# Editing a minibinder against a GRAM domain-containing protein

A tryptophan on a β-strand marks the binding site of this target, a GRAM domain-containing protein from Eubacteriales, with leucines, isoleucines and lysines on nearby loops. A helical, 76-residue minibinder was edited against this surface. All structures and outcomes here were computed, and remain plausible but untested predictions.

Target sequence: MSILALEEHECTVYETKGDWWADSILGKQQLPGIFEVTNKRFAFRGKTLLGTAKENGLEFDLSDLASVEKCNIGNGIVKIIPTGLRLTMRDGGQYVVSILKRDKLLEILENAIR

Starting binder: DEKLLQIYNFFKQLLMLIFNENDPDEDEYDDIMDEVEDALDESPEALFRKIDQYLDKFGSDFKPQFIKVVKYILFN

Backbone model:
Amino acid sequence: MSILALEEHECTVYETKGDWWADSILGKQQLPGIFEVTNKRFAFRGKTLLGTAKENGLEFDLSDLASVEKCNIGNGIVKIIPTGLRLTMRDGGQYVVSILKRDKLLEILENAIR
Amino acid sequence: DEKLLQIYNFFKQLLMLIFNENDPDEDEYDDIMDEVEDALDESPEALFRKIDQYLDKFGSDFKPQFIKVVKYILFN
Repeated sequence: MSILALEEHECTVYETKGDWWADSILGKQQLPGIFEVTNKRFAFRGKTLLGTAKENGLEFDLSDLASVEKCNIGNGIVKIIPTGLRLTMRDGGQYVVSILKRDKLLEILENAIR
Repeated sequence: DEKLLQIYNFFKQLLMLIFNENDPDEDEYDDIMDEVEDALDESPEALFRKIDQYLDKFGSDFKPQFIKVVKYILFN
């Protein structure tokens, strides 16, 4: 079942488990959950089992996404784990996410920006 | 426990790295992480046993670094 209430003419393109590296008052926090990309939106729904972040979800229109690039992530000790994507919004906001099939997600998002 | 969650999250990232080097089977990755998550919910001892099991199987070369990171987390 989709983590979104899909709109008319909206369909799921990709759904996968992963982590949102969300900003918190304690720095970056790794929030586990489910990502969904549709032909219209990007979304994340966090699991409450492993995280205590202020926000447990993320959602935006793909038309607001300006760029996507690969990045490294880590927990301060190991900073060269190449599993991240940095999403830059048209207003300059950024989200960092990590998923196993990073290249697949990157391709999907790049196609959506075009 | 915050420290156990940090150890769990470090293993998750390490496993992503291990699986990226070996052309990942997403279903196998997900199954491993489900087992490790279950172990985290069971006890600290179960968590460490499960992680050690999979490091022996897939990433024994990563054990020294895993131990170093665990010591840092536990003592800082």

Each mutant was made from, and compared with, the best design so far, called the baseline.

## E26M

The binder's Glu26, on helix 2, hydrogen-bonded to the target's Thr16, lay against Leu100 and Lys101, and formed a salt bridge with that lysine. Our model estimated that E26M diminished binding, and the edit was discarded. The mutant had no reliable pose. Methionine lacks the carboxylate that served both polar contacts, which probably explained the loss.

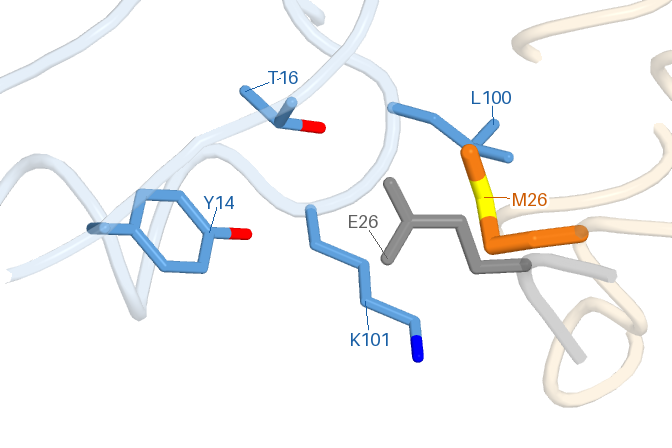
E26M near Thr16, Leu100 and Lys101, with the old side chain gray, the new one orange and target residues blue. Throughout, dashed lines are the polar contacts of just the one model drawn; the text counts only contacts that most of the models share.

## L17M and D41P

Binder Leu17, on helix 1, rested on the target's Pro82, while Asp41, on helix 2, grazed target Leu49. The pair left predicted affinity essentially unaltered and was not kept. Met17 still met Pro82, as a similarly hydrophobic residue might, and Pro41 made no lasting contact.

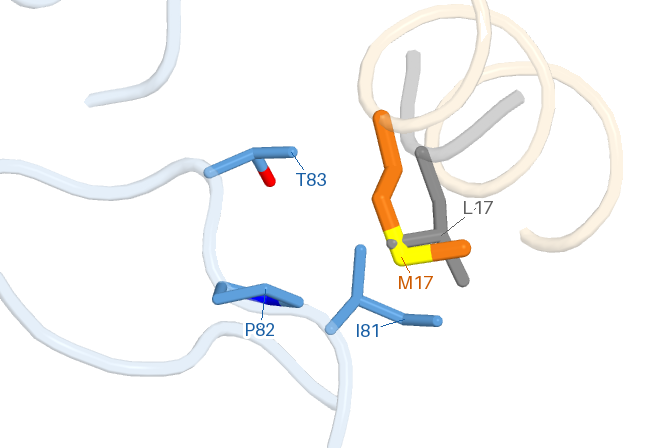
L17M beside the target's Ile81, Pro82 and Thr83.

## E26L

Leucine replaced binder Glu26, the partner of target Thr16 and Lys101. Scored against the target, the mutant showed a predicted loss in affinity and was dropped. Again no dependable pose emerged, suggesting that hydrophobic bulk could not replace the acid.

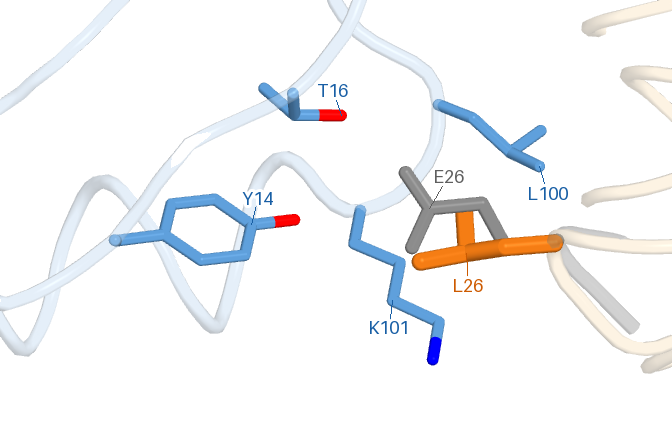
E26L, laid onto the baseline pose, near target Thr16, Leu100 and Lys101.

## Y72V

Binder Tyr72, on helix 4, leaned on the target's Ile77. The model estimated that Y72V hardly changed binding, so the baseline stood. Valine only brushed Ile77, but binder Val69 gained contact with target Val78, perhaps compensating. Binder Glu37 lost its contact with target Leu49.

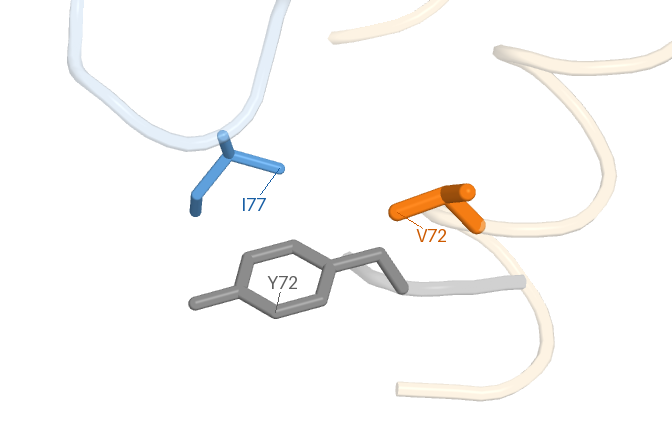
Y72V beside the target's Ile77.

## Y72W

Tryptophan next replaced the same binder tyrosine against target Ile77. Predicted affinity stayed about level, and tyrosine remained. The larger ring also lay on Ile77, so side-chain size appeared to matter little here.

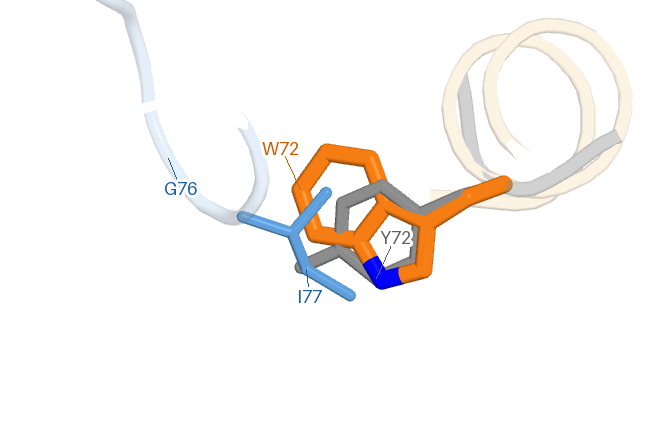
Y72W near target Gly76 and Ile77, with the old binder laid onto the new pose.

## F10V and E26Y

Binder Phe10, on helix 1, touched target Val78, and Glu26 held Thr16 and Lys101. The double mutant showed a large predicted loss in affinity and was rejected. It could not be placed with confidence. Removing the acid again was a likely contributor, although the two effects could not be separated.

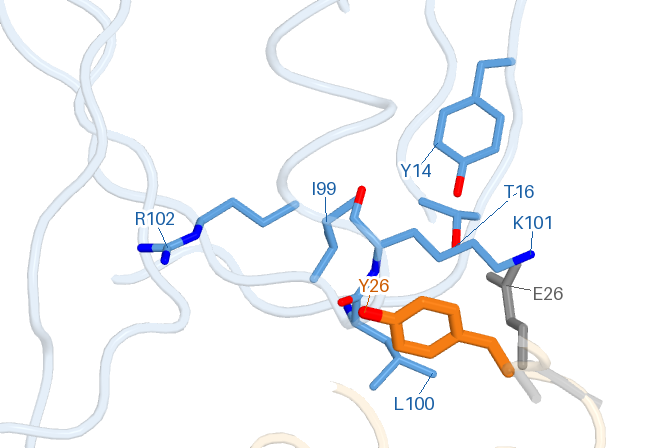
E26Y, laid onto the baseline pose, near target Thr16, Leu100 and Lys101.

## D41E

Binder Asp41, in marginal contact with target Leu49, was lengthened to glutamate. Our model estimated little change in binding, and the edit was set aside. Glu41 found no steady partner. Elsewhere, binder Phe19 reached target Leu100, while Glu37 left Leu49.

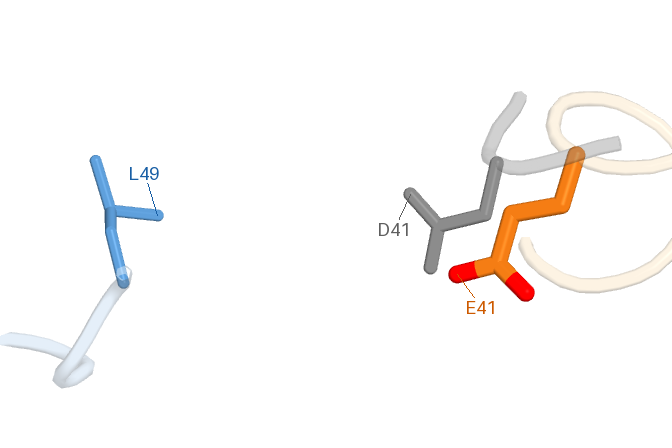
D41E near the target's Leu49.

## E37D

Binder Glu37, on helix 2, lay against target Leu49. Predicted affinity for E37D was compromised, and glutamate stayed. The mutant lacked a trustworthy pose. Aspartate is shorter and less favorable in helices, which may have mattered; the Leu49 contact alone was a poor explanation, since earlier mutants had shed it without evident cost.

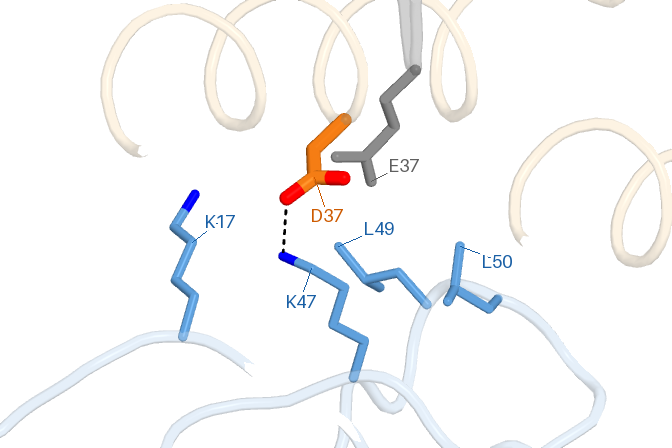
E37D near the target's Lys17, Lys47, Leu49 and Leu50.

## M16I and E37R

Binder Met16, on helix 1, touched target Ser98 and Ile99, and Glu37 touched Leu49. Together the edits gave no clear change in computed affinity, and neither was retained. Ile16 settled against Thr83 and Leu100, while Arg37 had no stable contact. Unless the effects offset each other, position 37 did not require an acid; arginine, like glutamate, is long and suits a helix.

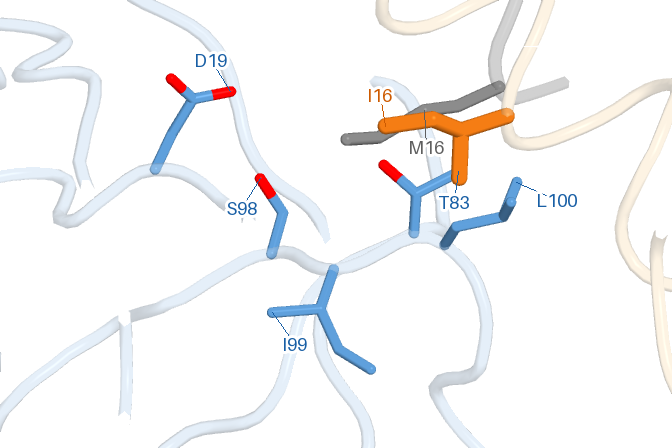
M16I near the target's Thr83, Ser98, Ile99 and Leu100.

## D41V

Valine replaced binder Asp41 at the fringe of target Leu49. The model estimated that binding was much the same, leaving the baseline in place. Val41 did not engage the leucine, so its hydrophobic surface apparently went unused.

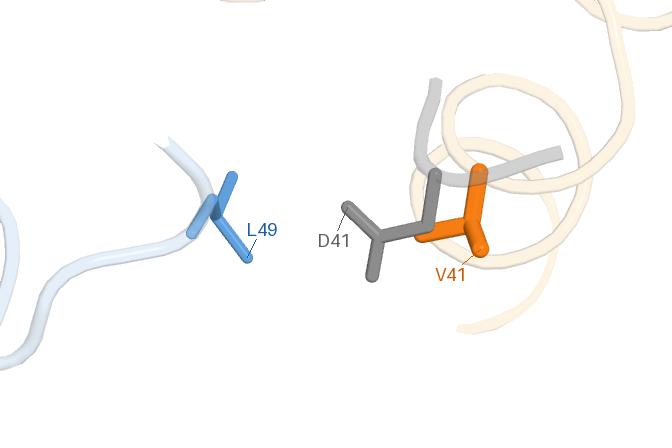
D41V near the target's Leu49.

## Q13N

Binder Gln13, on helix 1, contacted target Trp21, Ile73 and Ile81 and hydrogen-bonded to Thr83. Predicted affinity for Q13N was improved, and the mutant became the baseline. Asn13 kept Trp21 and Ile73 but hydrogen-bonded to Gln30 instead. Binder Leu17 gained target Ile81 and Thr83, and Pro24 reached Lys101. The amide, one carbon shorter, may have let the helix sit more snugly.

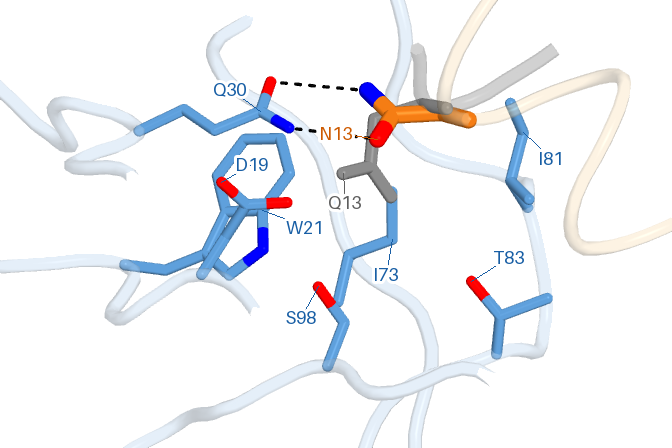
Q13N among the target's Trp21, Gln30, Ile73, Ile81 and Thr83.

## N9F and F10T

On binder helix 1, Asn9 touched target Gln30 and Phe10 touched Val78. Scored against the target, the double mutant showed a predicted gain in affinity, and both edits were carried forward. Phe9 spanned Gln30, Pro32 and Leu49, while Thr10 met Ile77. Binder Leu5 gained target Leu50 and Asn13 traded Ile73 for Ile81, though Met16 left Ser98 and Leu17 left Pro82. Covering proline and leucine with an aromatic ring plausibly helped, but neither edit was tested alone.

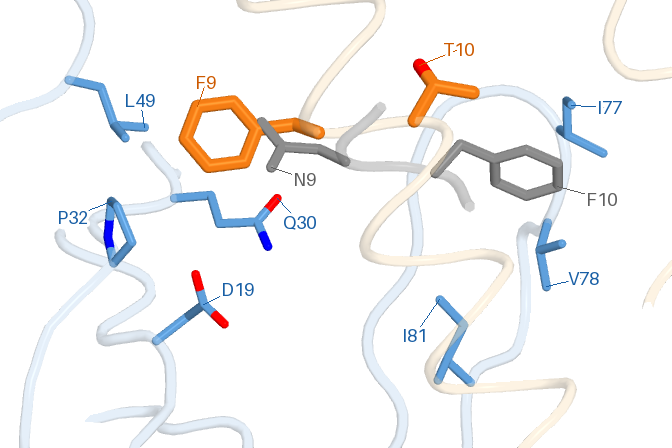
N9F and F10T near the target's Gln30, Pro32, Leu49, Ile77 and Val78.

## P24G

Binder Pro24, in the loop after helix 1, rested on target Leu100. Our model estimated that P24G boosted binding, and it joined the baseline. The backbone of Gly24 hydrogen-bonded to target Lys101. Freed from proline's ring, the loop could probably turn toward the lysine.

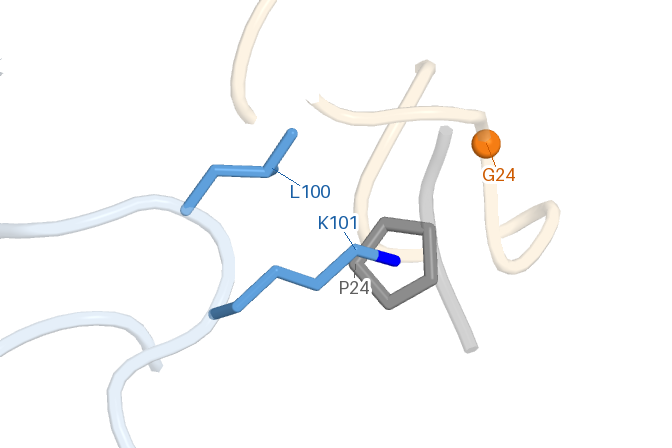
P24G beside the target's Leu100 and Lys101.

## D41N

In this baseline, binder Asp41 hydrogen-bonded to the backbone of target Leu50. Predicted affinity for D41N was practically unaltered, and aspartate stayed. Asparagine preserved the bond, which apparently needed no charge.

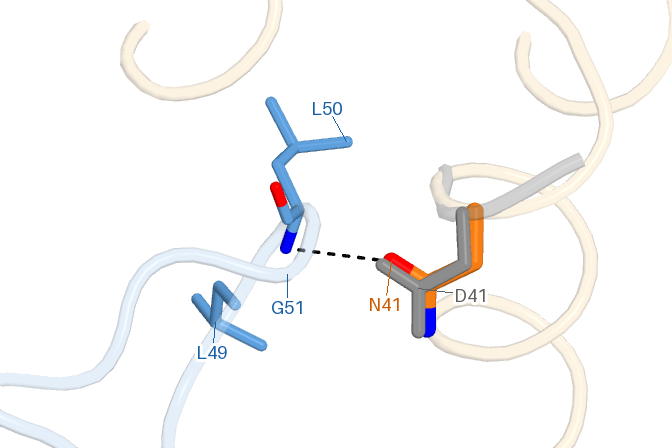
D41N beside the target's Leu49, Leu50 and Gly51.

## M16Y

Binder Met16 now nestled against target Ile81, Thr83 and Leu100. M16Y produced a steep loss in computed affinity and was discarded. Tyr16 kept Leu100 and hydrogen-bonded to Asp19 and the Ser98 backbone, but gave up Ile81 and Thr83. Binder Leu17 also lost target Val78 and Ile81. The bulky ring probably disturbed hydrophobic packing that the new bonds could not replace.

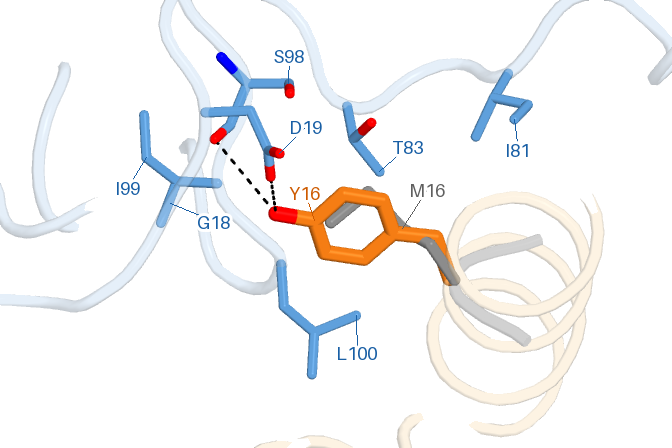
M16Y among the target's Asp19, Ile81, Thr83, Ser98 and Leu100.

## M16Y and R49K

Tyrosine again replaced binder Met16 against target Ile81, Thr83 and Leu100, while lysine replaced binder Arg49, on helix 3 and without a steady target contact. The model estimated sharply diminished binding, and the baseline stood. Tyr16 touched Leu100 and hydrogen-bonded to Asp19, whereas Lys49 remained unengaged. Given its effect alone, tyrosine was the likely cause.

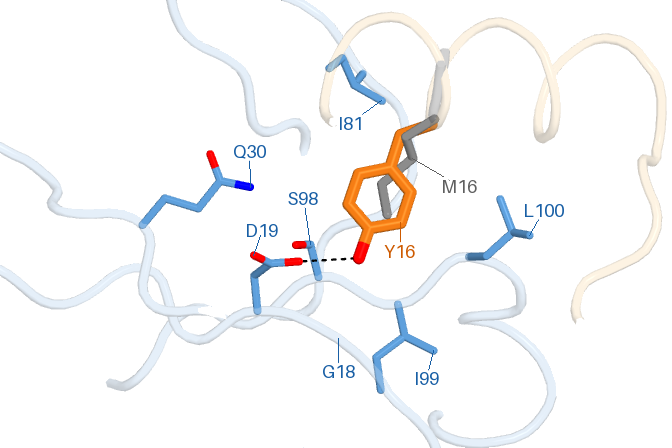
M16Y, in the double mutant, near target Asp19, Ile81 and Leu100.

## What the target wants from a binder

The best design carried N9F, F10T, Q13N and P24G. Its interface was confidently modelled, and its predicted binding far exceeded that of the start.

Best design: DEKLLQIYFTFKNLLMLIFNENDGDEDEYDDIMDEVEDALDESPEALFRKIDQYLDKFGSDFKPQFIKVVKYILFN

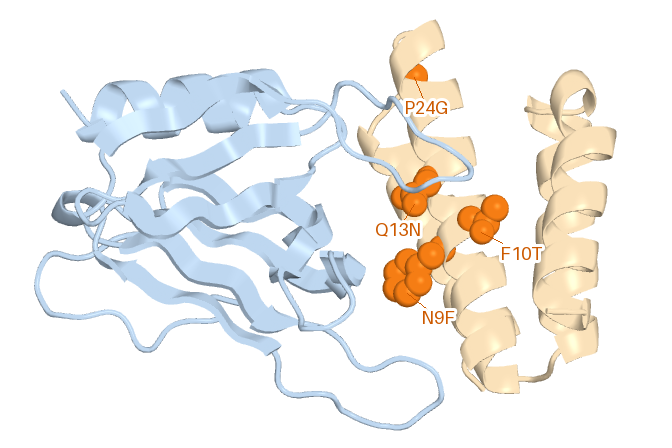
The final complex, with the target pale blue, the binder pale orange and side chains that differ from the start as orange spheres.

Along binder helix 1, the predictions favored a short amide at 13, against target Trp21 and Gln30, and an aromatic ring at 9, over Pro32 and Leu49, tested only together with threonine at 10. They favored aliphatic side chains at 16 and 17, covering the patch formed by target Val78, Ile81, Thr83 and Leu100.

Around target Lys101, they favored glycine at binder position 24 and glutamate at 26, which also hydrogen-bonded to Thr16. Salt bridges completed the modelled interface: binder Lys12, Asp23, Asp34 and Glu37 paired with target Asp19, Lys101, Lys17 and Lys47, respectively. Of these binder residues, only Glu37 was edited.

Binder positions 41 and 72 tolerated every replacement tried. The predictions argued against tyrosine at 16, aspartate at 37, and exchanging the acid at 26 for a hydrophobic side chain.